The target is SAM-dependent methyltransferase 2 from Maricaulaceae, found in a cluster with hydroxyacylglutathione hydrolase, and the sequence here may be one domain of it. The site is formed mostly by helices and loops, and includes both a hydrophobic stretch and several arginines.

Target sequence: MRTEVTEIDRFYRSVRGEAARAMVMRRLEALWPDVTGLDMLGYGFAAPYLEPFRETARRAVAFMPSTQGAIAWPDRHGERCASALGEETRLPFAEALFDRIIAVHALEEADDLQRLLRELWRVLAPEGRLVIVAAHRSGAWARVDATPFGHGRPFSRGQLSRLLGGALFEPVAWARALYAPPWPAFCGPRVSDMFESAGERLWPGFGGLILVEAIKHVGAVRPMTASVPIRRKALDAAPGAALSRNEPSRKLATKDKS

The binder is a nanobody, numbered sequentially along its chain rather than by an antibody scheme.

Starting sequence: EVQLVESGGGLVQPGGSLRLSCAASGSISNINAMAWYRQAPGKGRELVAGITNKGETLYADSVKGRFTISRDNAKNTLYLQMNSLRPEDTAVYYCAFEVEDPEEDDFINYWGQGTLVTVSS

Computed backbone of the complex, before any changes:
């Protein structure tokens, strides 16, 4: 069962939720510096991460699984609601519709990860990009149930790689984020930035969140005309990506450790 | 299975000193970093000091100049020398080792069970 949407929404109004939002957005803005004219989907509870892109994206839609529940978003006078409620593994969207998908609070409490990821694959445009933000298995945020990132199953890089591969995605960039401990005293802007700088360089296993950008897999069984170029360092440039900072060869995110 | 065991905690008066130790009970390799954390009652677990496999150190501002982290690479043992102790240093102290996990292309963190330090006037 998924964490209720009102609990997640309340988390993002807290100092801890703002720290999470800020550190993730730092990486997202580096990955996607220009989304002008693009169609964007947020899956799970991704509205805080879609909000900064609404100024230039053509369209941003927040999809929330029915077992989580939904809130109106944007929740502002005079703006049309762009949130949708639906079944976790049957998205109410045409295939190949979105240029960018952000999935947050999506995988940790999912009933069927493979079918969920295949639906994200279906609605993602051939040249589109998916980013998954998930609770990091070795980090502190996964160990405490006081925040939504402590609910459900956290993930390692290897686990995410295998899940994405099984769903016909190819990871192209990795980052870890949110090095501040999951307590309000450490999540103010100055203190959390200090932890981010030190942790990213020295303590990558303590990152509270793990991020992966993925594209549709280019394999022998699919037409190459739908392939997306894989850049060795395309997403090593994400700010704070400690593991990828010094390596030019990151096609499958297995370098340096072997 | 690797287990971390802290020792050296206890009751001490303000201004006193304690030396904490943390040893691994099993064979462990590929340690990337080691750290001391502490948790006061009703508060979150905070980093106190860390040391990398290359000897680089980091200290929380609240303990800088009073605490010294060190390690014995041959024994995979971590130490924390705590001098000029204050009542606000009262906490359960935990050691943590960050270890490369090549099977998961990631890290695994091991934690000790904690040792209590009480600084009481």
């Amino acid at each position: 069962m998924r964490t209720e949407v009102t609990e997640i929404d309340r988390f993002y109004r807290s100092v801890r939720g703002e720290a999470a939002r800020a550190m993730v957005m730092r990486r997202l803005e580096a990955l996607w510096p220009d989304v002008t004219g693009l169609d964007m989907l947020g899956y799970g509870f991704a509205a805080p991460y879609l909000e900064p892109f609404r100024e230039t994206a053509r369209r941003a839609v927040a999809f929330m699984p029915s077992t989580q529940g939904a809130i109106a978003w944007p929740d502002r006078h005079g703006e049309r609601c762009a949130s949708a409620l639906g079944e976790e593994t049957r998205l109410p969207f045409a295939e190949a519709l979105f240029d960018r998908i952000i999935a947050v609070h999506a995988l940790e409490e999912a009933d069927d990860l493979q079918r969920l990821l295949r639906e994200l694959w279906r609605v993602l445009a051939p040249e589109g990009r998916l980013v998954i933000v998930a609770a990091h298995r070795s980090g502190a945020w996964a160990r405490v149930d006081a925040t939504p990132f402590g609910h459900g199953r956290p993930f390692s890089r290897g686990q995410l790689s295998r899940l994405l591969g099984g769903a016909l995605f190819e990871p192209v960039a990795w980052a870890r984020a949110l090095y501040a401990p999951p307590w309000p005293a450490f999540c103010g802007p100055r203190v959390s930035d200090m932890f981010e700088s030190a942790g990213e360089r020295l303590w990558p296993g303590f990152g509270g969140l793990i991020l992966v950008e993925a594209i549709k897999h280019v394999g022998a069984v699919r037409p190459m005309t739908a392939s997306v170029p894989i850049r060795r360092k395309a997403l090593d440039a994400a700010p704070g990506a400690a593991l990828s900072r010094n390596e030019p060869s990151r096609k499958l995110a297995t370098k340096d450790k072997s | 299975e690797v287990q971390l065991v802290e020792s050296g905690g206890g009751l001490v008066q303000p201004g006193g000193s304690l030396r904490l130790s943390c040893a691994a009970s099993g064979s462990i390799s590929n340690i990337n970093a080691m750290a001391w954390y502490r948790q006061a009652p009703g508060k979150g677990r905070e980093l106190v000091a860390g040391i990398t496999n290359k000897g680089e150190t980091l200290y929380a501002d609240s303990v800088k100049g009073r605490f010294t982290i060190s390690r014995d690479n041959a024994k995979n043992t971590l130490y924390l020398q705590m001098n000029s102790l204050r009542p606000e240093d009262t906490a359960v102290y935990y050691c943590a080792f960050e270890v490369e996990d090549p099977e998961e292309d990631d890290f695994i963190n091991y934690w000790g069970q904690g040792t209590l330090v009480t600084v009481s006037s």

All structures and binding effects here are computed predictions, not experimental measurements. Each design is built on the reference, meaning the best design so far, and compared with it. The starting nanobody is the first reference.

Q: If I introduce F107→A, does predicted binding go down?

A: Yes, it drops sharply. In the reference, the binder's F107 in CDR3 rests against the target's R176, P204 and G205. With alanine, the model cannot place the nanobody reliably. A phenyl ring offers a broad face to a proline, a glycine and the flank of an arginine, and a methyl group probably leaves that surface uncovered. The reference keeps F107.

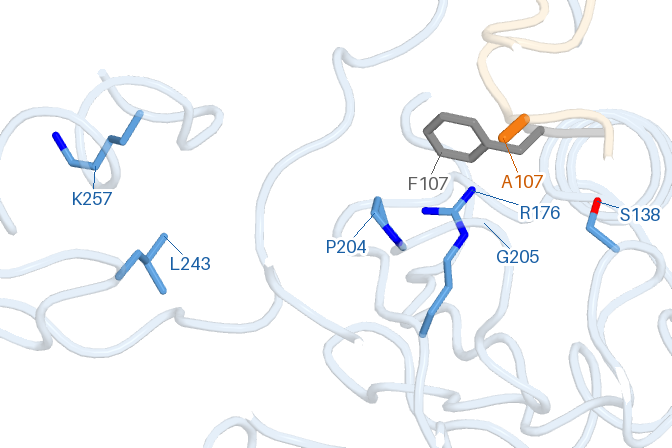
F107→A near target R176, P204 and G205, with the old side chain in gray, the new one in orange and target residues in blue. The close-ups each come from a single predicted structure, whose polar contacts are dashed; only those that persist from model to model count as bonds in the text.

Q: Quick sanity check on A35→I/L58→F: predicted gain, loss, or wash?

A: A large gain. The binder's A35 in CDR1 has no steady contact, whereas isoleucine reaches the target's W203 and F206. In CDR2, L58 only grazes target A198 and W203, whereas phenylalanine sits against both. Elsewhere, binder E98 loses its hydrogen bond to the backbone of target F206.

Both larger side chains plausibly fill space around the tryptophan and bury more hydrophobic surface, though their separate contributions are unknown. This design becomes the reference, carrying both mutations forward.

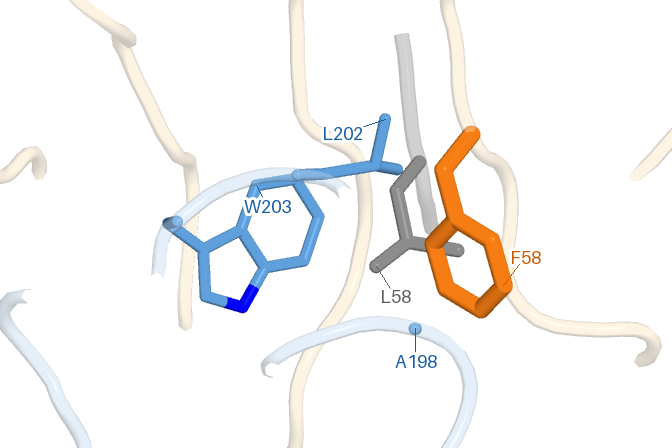
L58→F beside target A198, L202 and W203.

Q: Is I35→A/N109→P predicted to disrupt the binder's association with the target?

A: Yes, severely, and no dependable binding geometry emerges. The first mutation removes the isoleucine that meets target W203 and F206. The second replaces a CDR3 asparagine that hydrogen-bonds to the backbones of target S138 and G205 and touches F206. Proline cannot donate hydrogen bonds and also constrains the loop. The starting design docks with A35, which casts suspicion on the proline, but this pair does not isolate it. Neither mutation is kept.

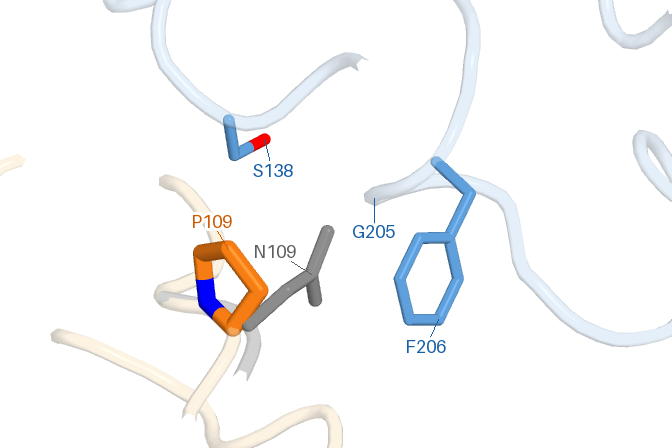
N109→P beside target S138, G205 and F206.

Q: So if I introduce E98→T, is binding expected to go down?

A: Yes, steeply. The binder's E98 in CDR3 lies along target W203, G205 and F206 and hydrogen-bonds to the G205 backbone. With threonine, the nanobody's placement becomes uncertain. Although polar, threonine is short and branches close to the main chain, so it probably cannot cover the aromatic rings and reach that backbone too. E98 stays.

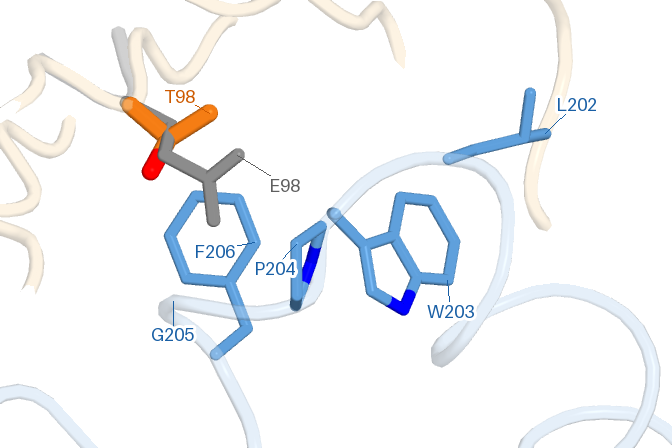
E98→T alongside the target stretch from L202 to F206.

Q: A quick check on E98→M/E104→D: does the model give a gain, a loss, or a wash?

A: A large loss, without a trustworthy model of the complex. Methionine has roughly the reach of E98 but lacks its carboxylate for bonding to target G205. The binder's E104, also in CDR3, lies against target R137, hydrogen-bonds to S156, forms a salt bridge with R162 and makes a backbone-to-backbone hydrogen bond with G158. Aspartate keeps the charge but is one carbon shorter, which may strain this network. Either mutation could be responsible, and the reference is unchanged.

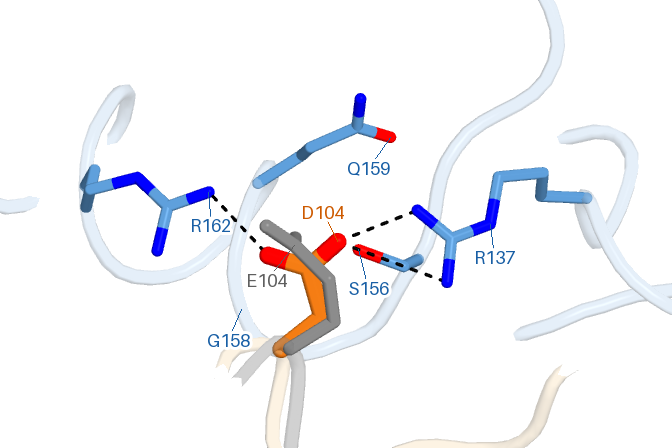
E104→D among target R137, S156, G158 and R162.

Q: Does E104→D/D106→H disrupt the predicted association?

A: Yes, badly, and the model settles on no convincing arrangement. Besides shortening E104 again, this design replaces the binder's D106 in CDR3. That aspartate lies against target H136, S156 and R157, hydrogen-bonds to H136 and the R157 backbone, and forms a salt bridge with R176. Histidine is bulkier and has no negative charge, so it seems a poor substitute, although the shorter acid at 104 may share the blame. Both mutations are dropped.

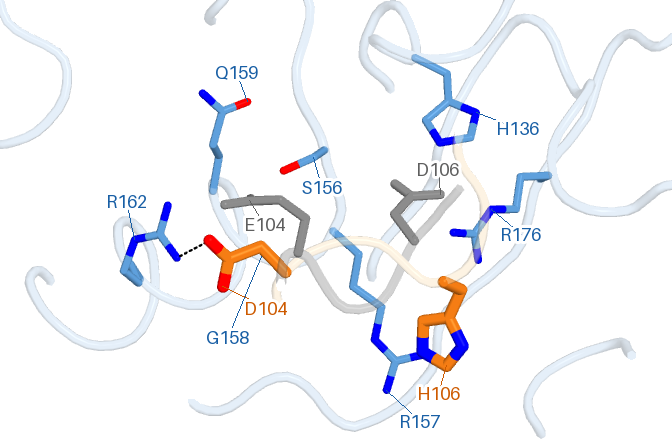
D106→H/E104→D with target H136, S156, R157, R162 and R176.

Q: If I introduce A96→V/E98→R, does computed binding fall?

A: Yes, it falls a long way, and the docking is unreliable. The binder's A96, at the base of CDR3, touches target F206, and valine may crowd that contact. Arginine at 98 reverses the charge near an arginine-rich part of the target and removes the carboxylate that bonds to G205. The two effects cannot be separated, and the reference stands.

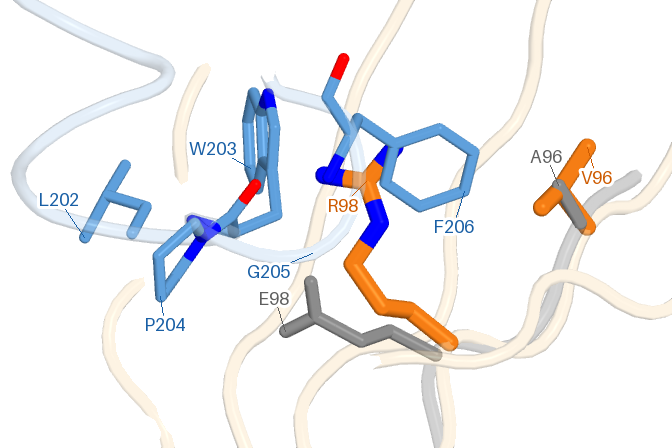
E98→R/A96→V, laid onto the reference's pose, beside target W203, G205 and F206.

Q: Quick sanity check on F58→G/N109→P: gain, loss, or wash in the prediction?

A: A heavy loss, with no credible bound position. Glycine strips away the binder ring that covers target A198 and W203, while proline again removes the amide that bonds to target S138 and G205. Both designs containing P109 fare poorly, but each also gives up a hydrophobic contact, so proline's own cost remains unknown. Neither mutation carries forward.

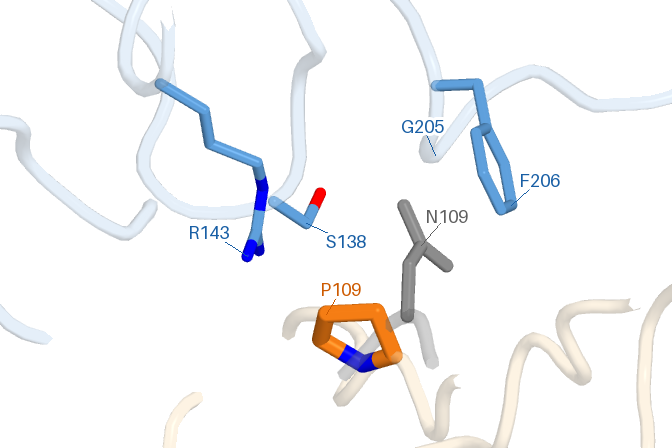
N109→P with target S138, R143, G205 and F206.

Q: Is D105→Y expected to disrupt the binder's association with the target?

A: Yes, association is weakened, though the complex still holds together in the model. The binder's D105 in CDR3 both touches target R157 and forms a salt bridge with it. Tyrosine keeps the contact but loses the charge pairing. Binder E98 regains its hydrogen bond to the F206 backbone, evidently without making up the difference. This suggests that R157 is better served by an acid than by an aromatic ring. D105 stays.

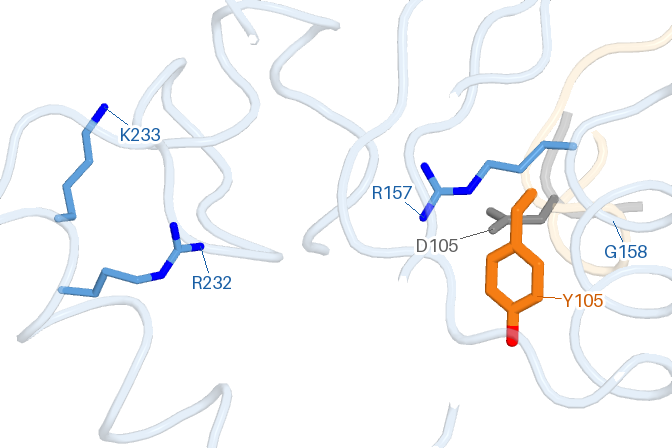
D105→Y near target R157 and G158.

Q: So if I introduce N109→H, does predicted binding go down?

A: No, it goes up substantially. The binder's asparagine hydrogen-bonds to the backbones of target S138 and G205 and touches F206. Histidine gives up the G205 bond, keeps the S138 bond and lies against all three residues. Its flat, polar ring seems to suit a spot that offers both exposed backbone and an aromatic neighbor.

Elsewhere, binder F58 picks up target M194 and binder E104 adds a salt bridge with R137, while binder A96 loses contact with F206. Some of the benefit may therefore come from the wider interface resettling. This design becomes the reference, with H109 joining I35 and F58.

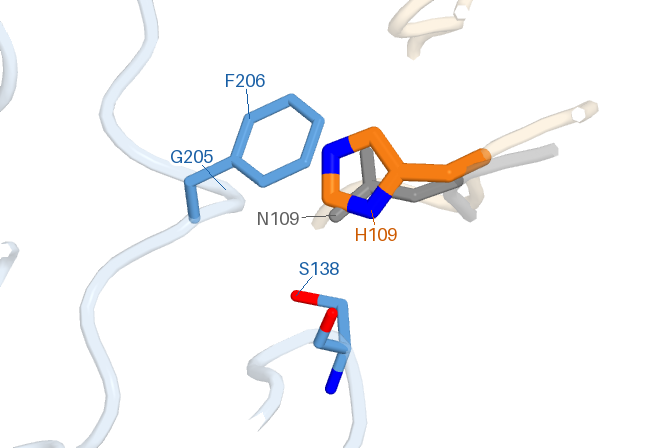
N109→H beside target S138, G205 and F206.

Q: A quick check on E103→P/D106→I: modelled gain, loss, or wash?

A: A large loss, leaving the nanobody's position in doubt. The binder's E103 in CDR3 only brushes target R162, so little direct contact is at stake, although proline could reshape the loop. Isoleucine at 106 can supply neither aspartate's side-chain hydrogen bonds nor its salt bridge with target R176. That looks like the likelier cause, but it is not tested alone. Both mutations are set aside.

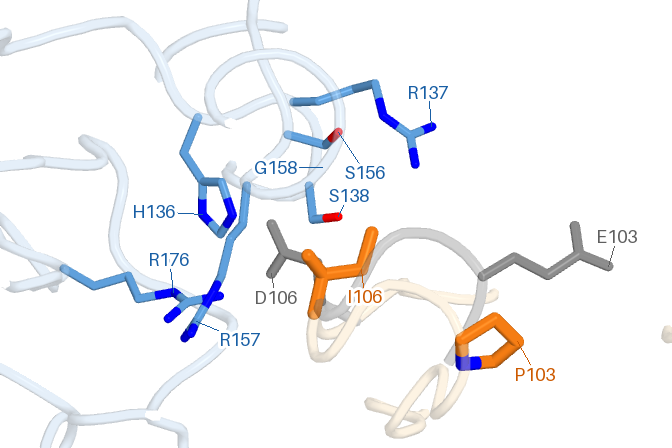
D106→I/E103→P with target H136, S156, R157 and R176.

Q: Does E98→V disrupt the association in the model?

A: Yes, severely, and no well-defined complex results. In the current reference, binder E98 lies against target W203 and F206 and still bonds to the G205 backbone. Valine might seem suited to the aromatic rings, but it is short and branched like threonine, and has no polar tip. Together, these single mutations suggest that the position needs glutamate's reach, probably along with its carboxylate. E98 is retained.

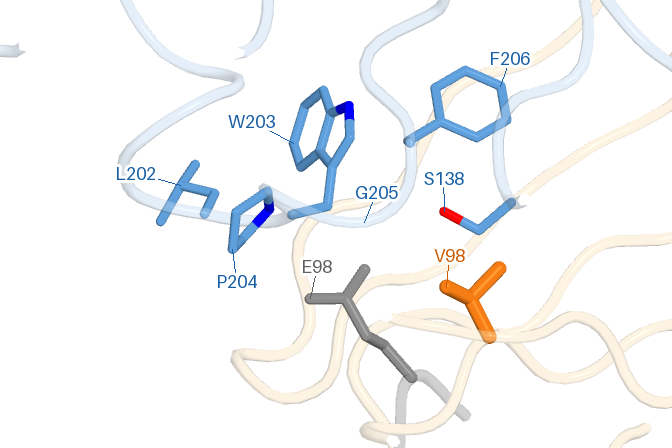
E98→V near target W203, P204, G205 and F206.

Q: If I introduce N32→W/H109→R, is binding predicted to drop?

A: Yes, it drops markedly, and the binding mode is unresolved. The binder's N32 in CDR1 hydrogen-bonds to the backbone of target L202, a bond that the much larger tryptophan may be unable to keep. Arginine at 109 replaces the compact ring against target S138, G205 and F206 with a long, positively charged chain. Either could spoil the fit, and neither is adopted.

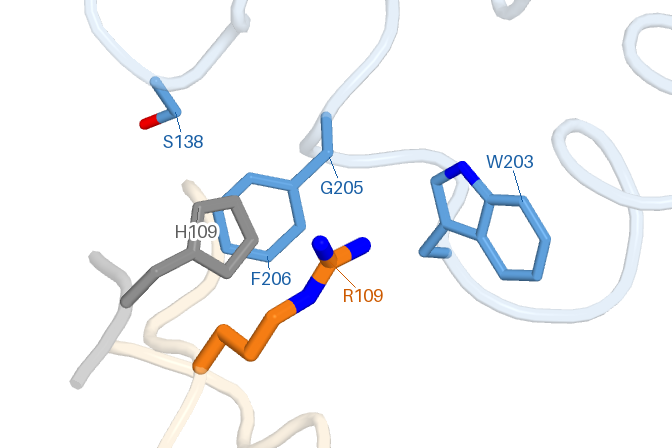
H109→R beside target S138, W203, G205 and F206.

Q: Quick sanity check on F107→S: computed gain, loss, or wash?

A: A large loss, with no reliable placement on the target. The binder's F107 still covers target R176, P204 and G205 in the reference. Serine fares poorly just as alanine does, so the missing ring is the likely common cause, and a hydroxyl does not appear to compensate. The reference keeps F107.

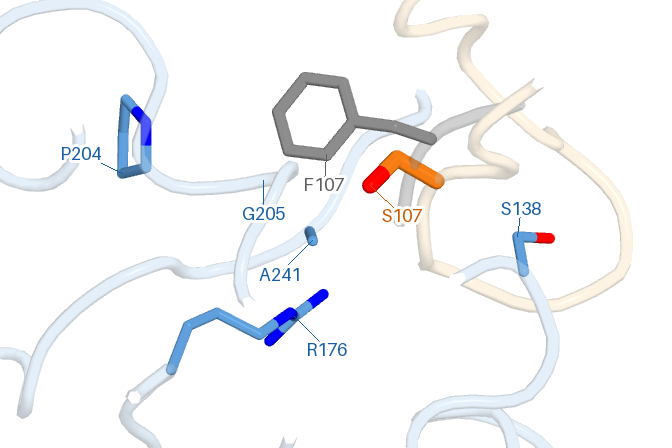
F107→S near target R176, P204 and G205.

The best design overall carries A35→I/L58→F/N109→H. It is predicted to bind far better than the starting nanobody, and its interface is modelled with confidence.

Final sequence: EVQLVESGGGLVQPGGSLRLSCAASGSISNINAMIWYRQAPGKGRELVAGITNKGETFYADSVKGRFTISRDNAKNTLYLQMNSLRPEDTAVYYCAFEVEDPEEDDFIHYWGQGTLVTVSS

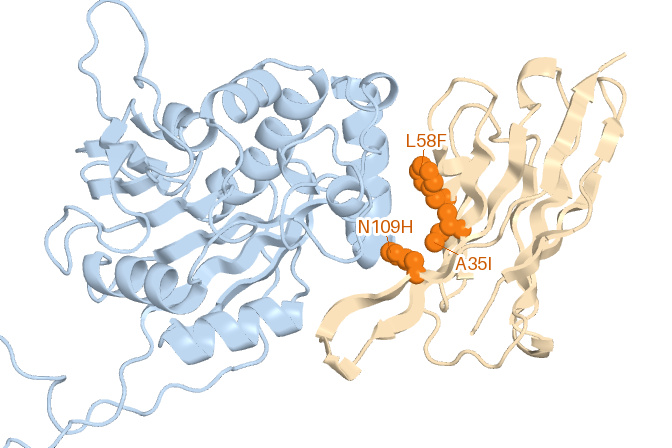
The whole final complex, with the target in pale blue, the binder in pale orange and the side chains that differ from the start as orange spheres.

The predictions favor a binder that covers the target's hydrophobic patch and pairs acids with its arginines. Around target W203 and F206, they favor substantial hydrophobic side chains, with binder I35 and F58 supported as a pair. Binder E98 and F107 have the clearest individual support, as a long acid reaching the G205 backbone and an aromatic ring over R176, P204 and G205. At 109, histidine is preferred to asparagine for combining a backbone hydrogen bond with broader contact.

On the charged side, the predictions favor binder D105 opposite target R157. They are also consistent with keeping E104 for R137 and R162, and D106 for H136 and R176, although these two are changed only in combinations. They argue against small residues at 107, short branched ones at 98 and trading the acid at 105 for tyrosine. More tentatively, they discourage proline or arginine at the CDR3 positions where these are tried.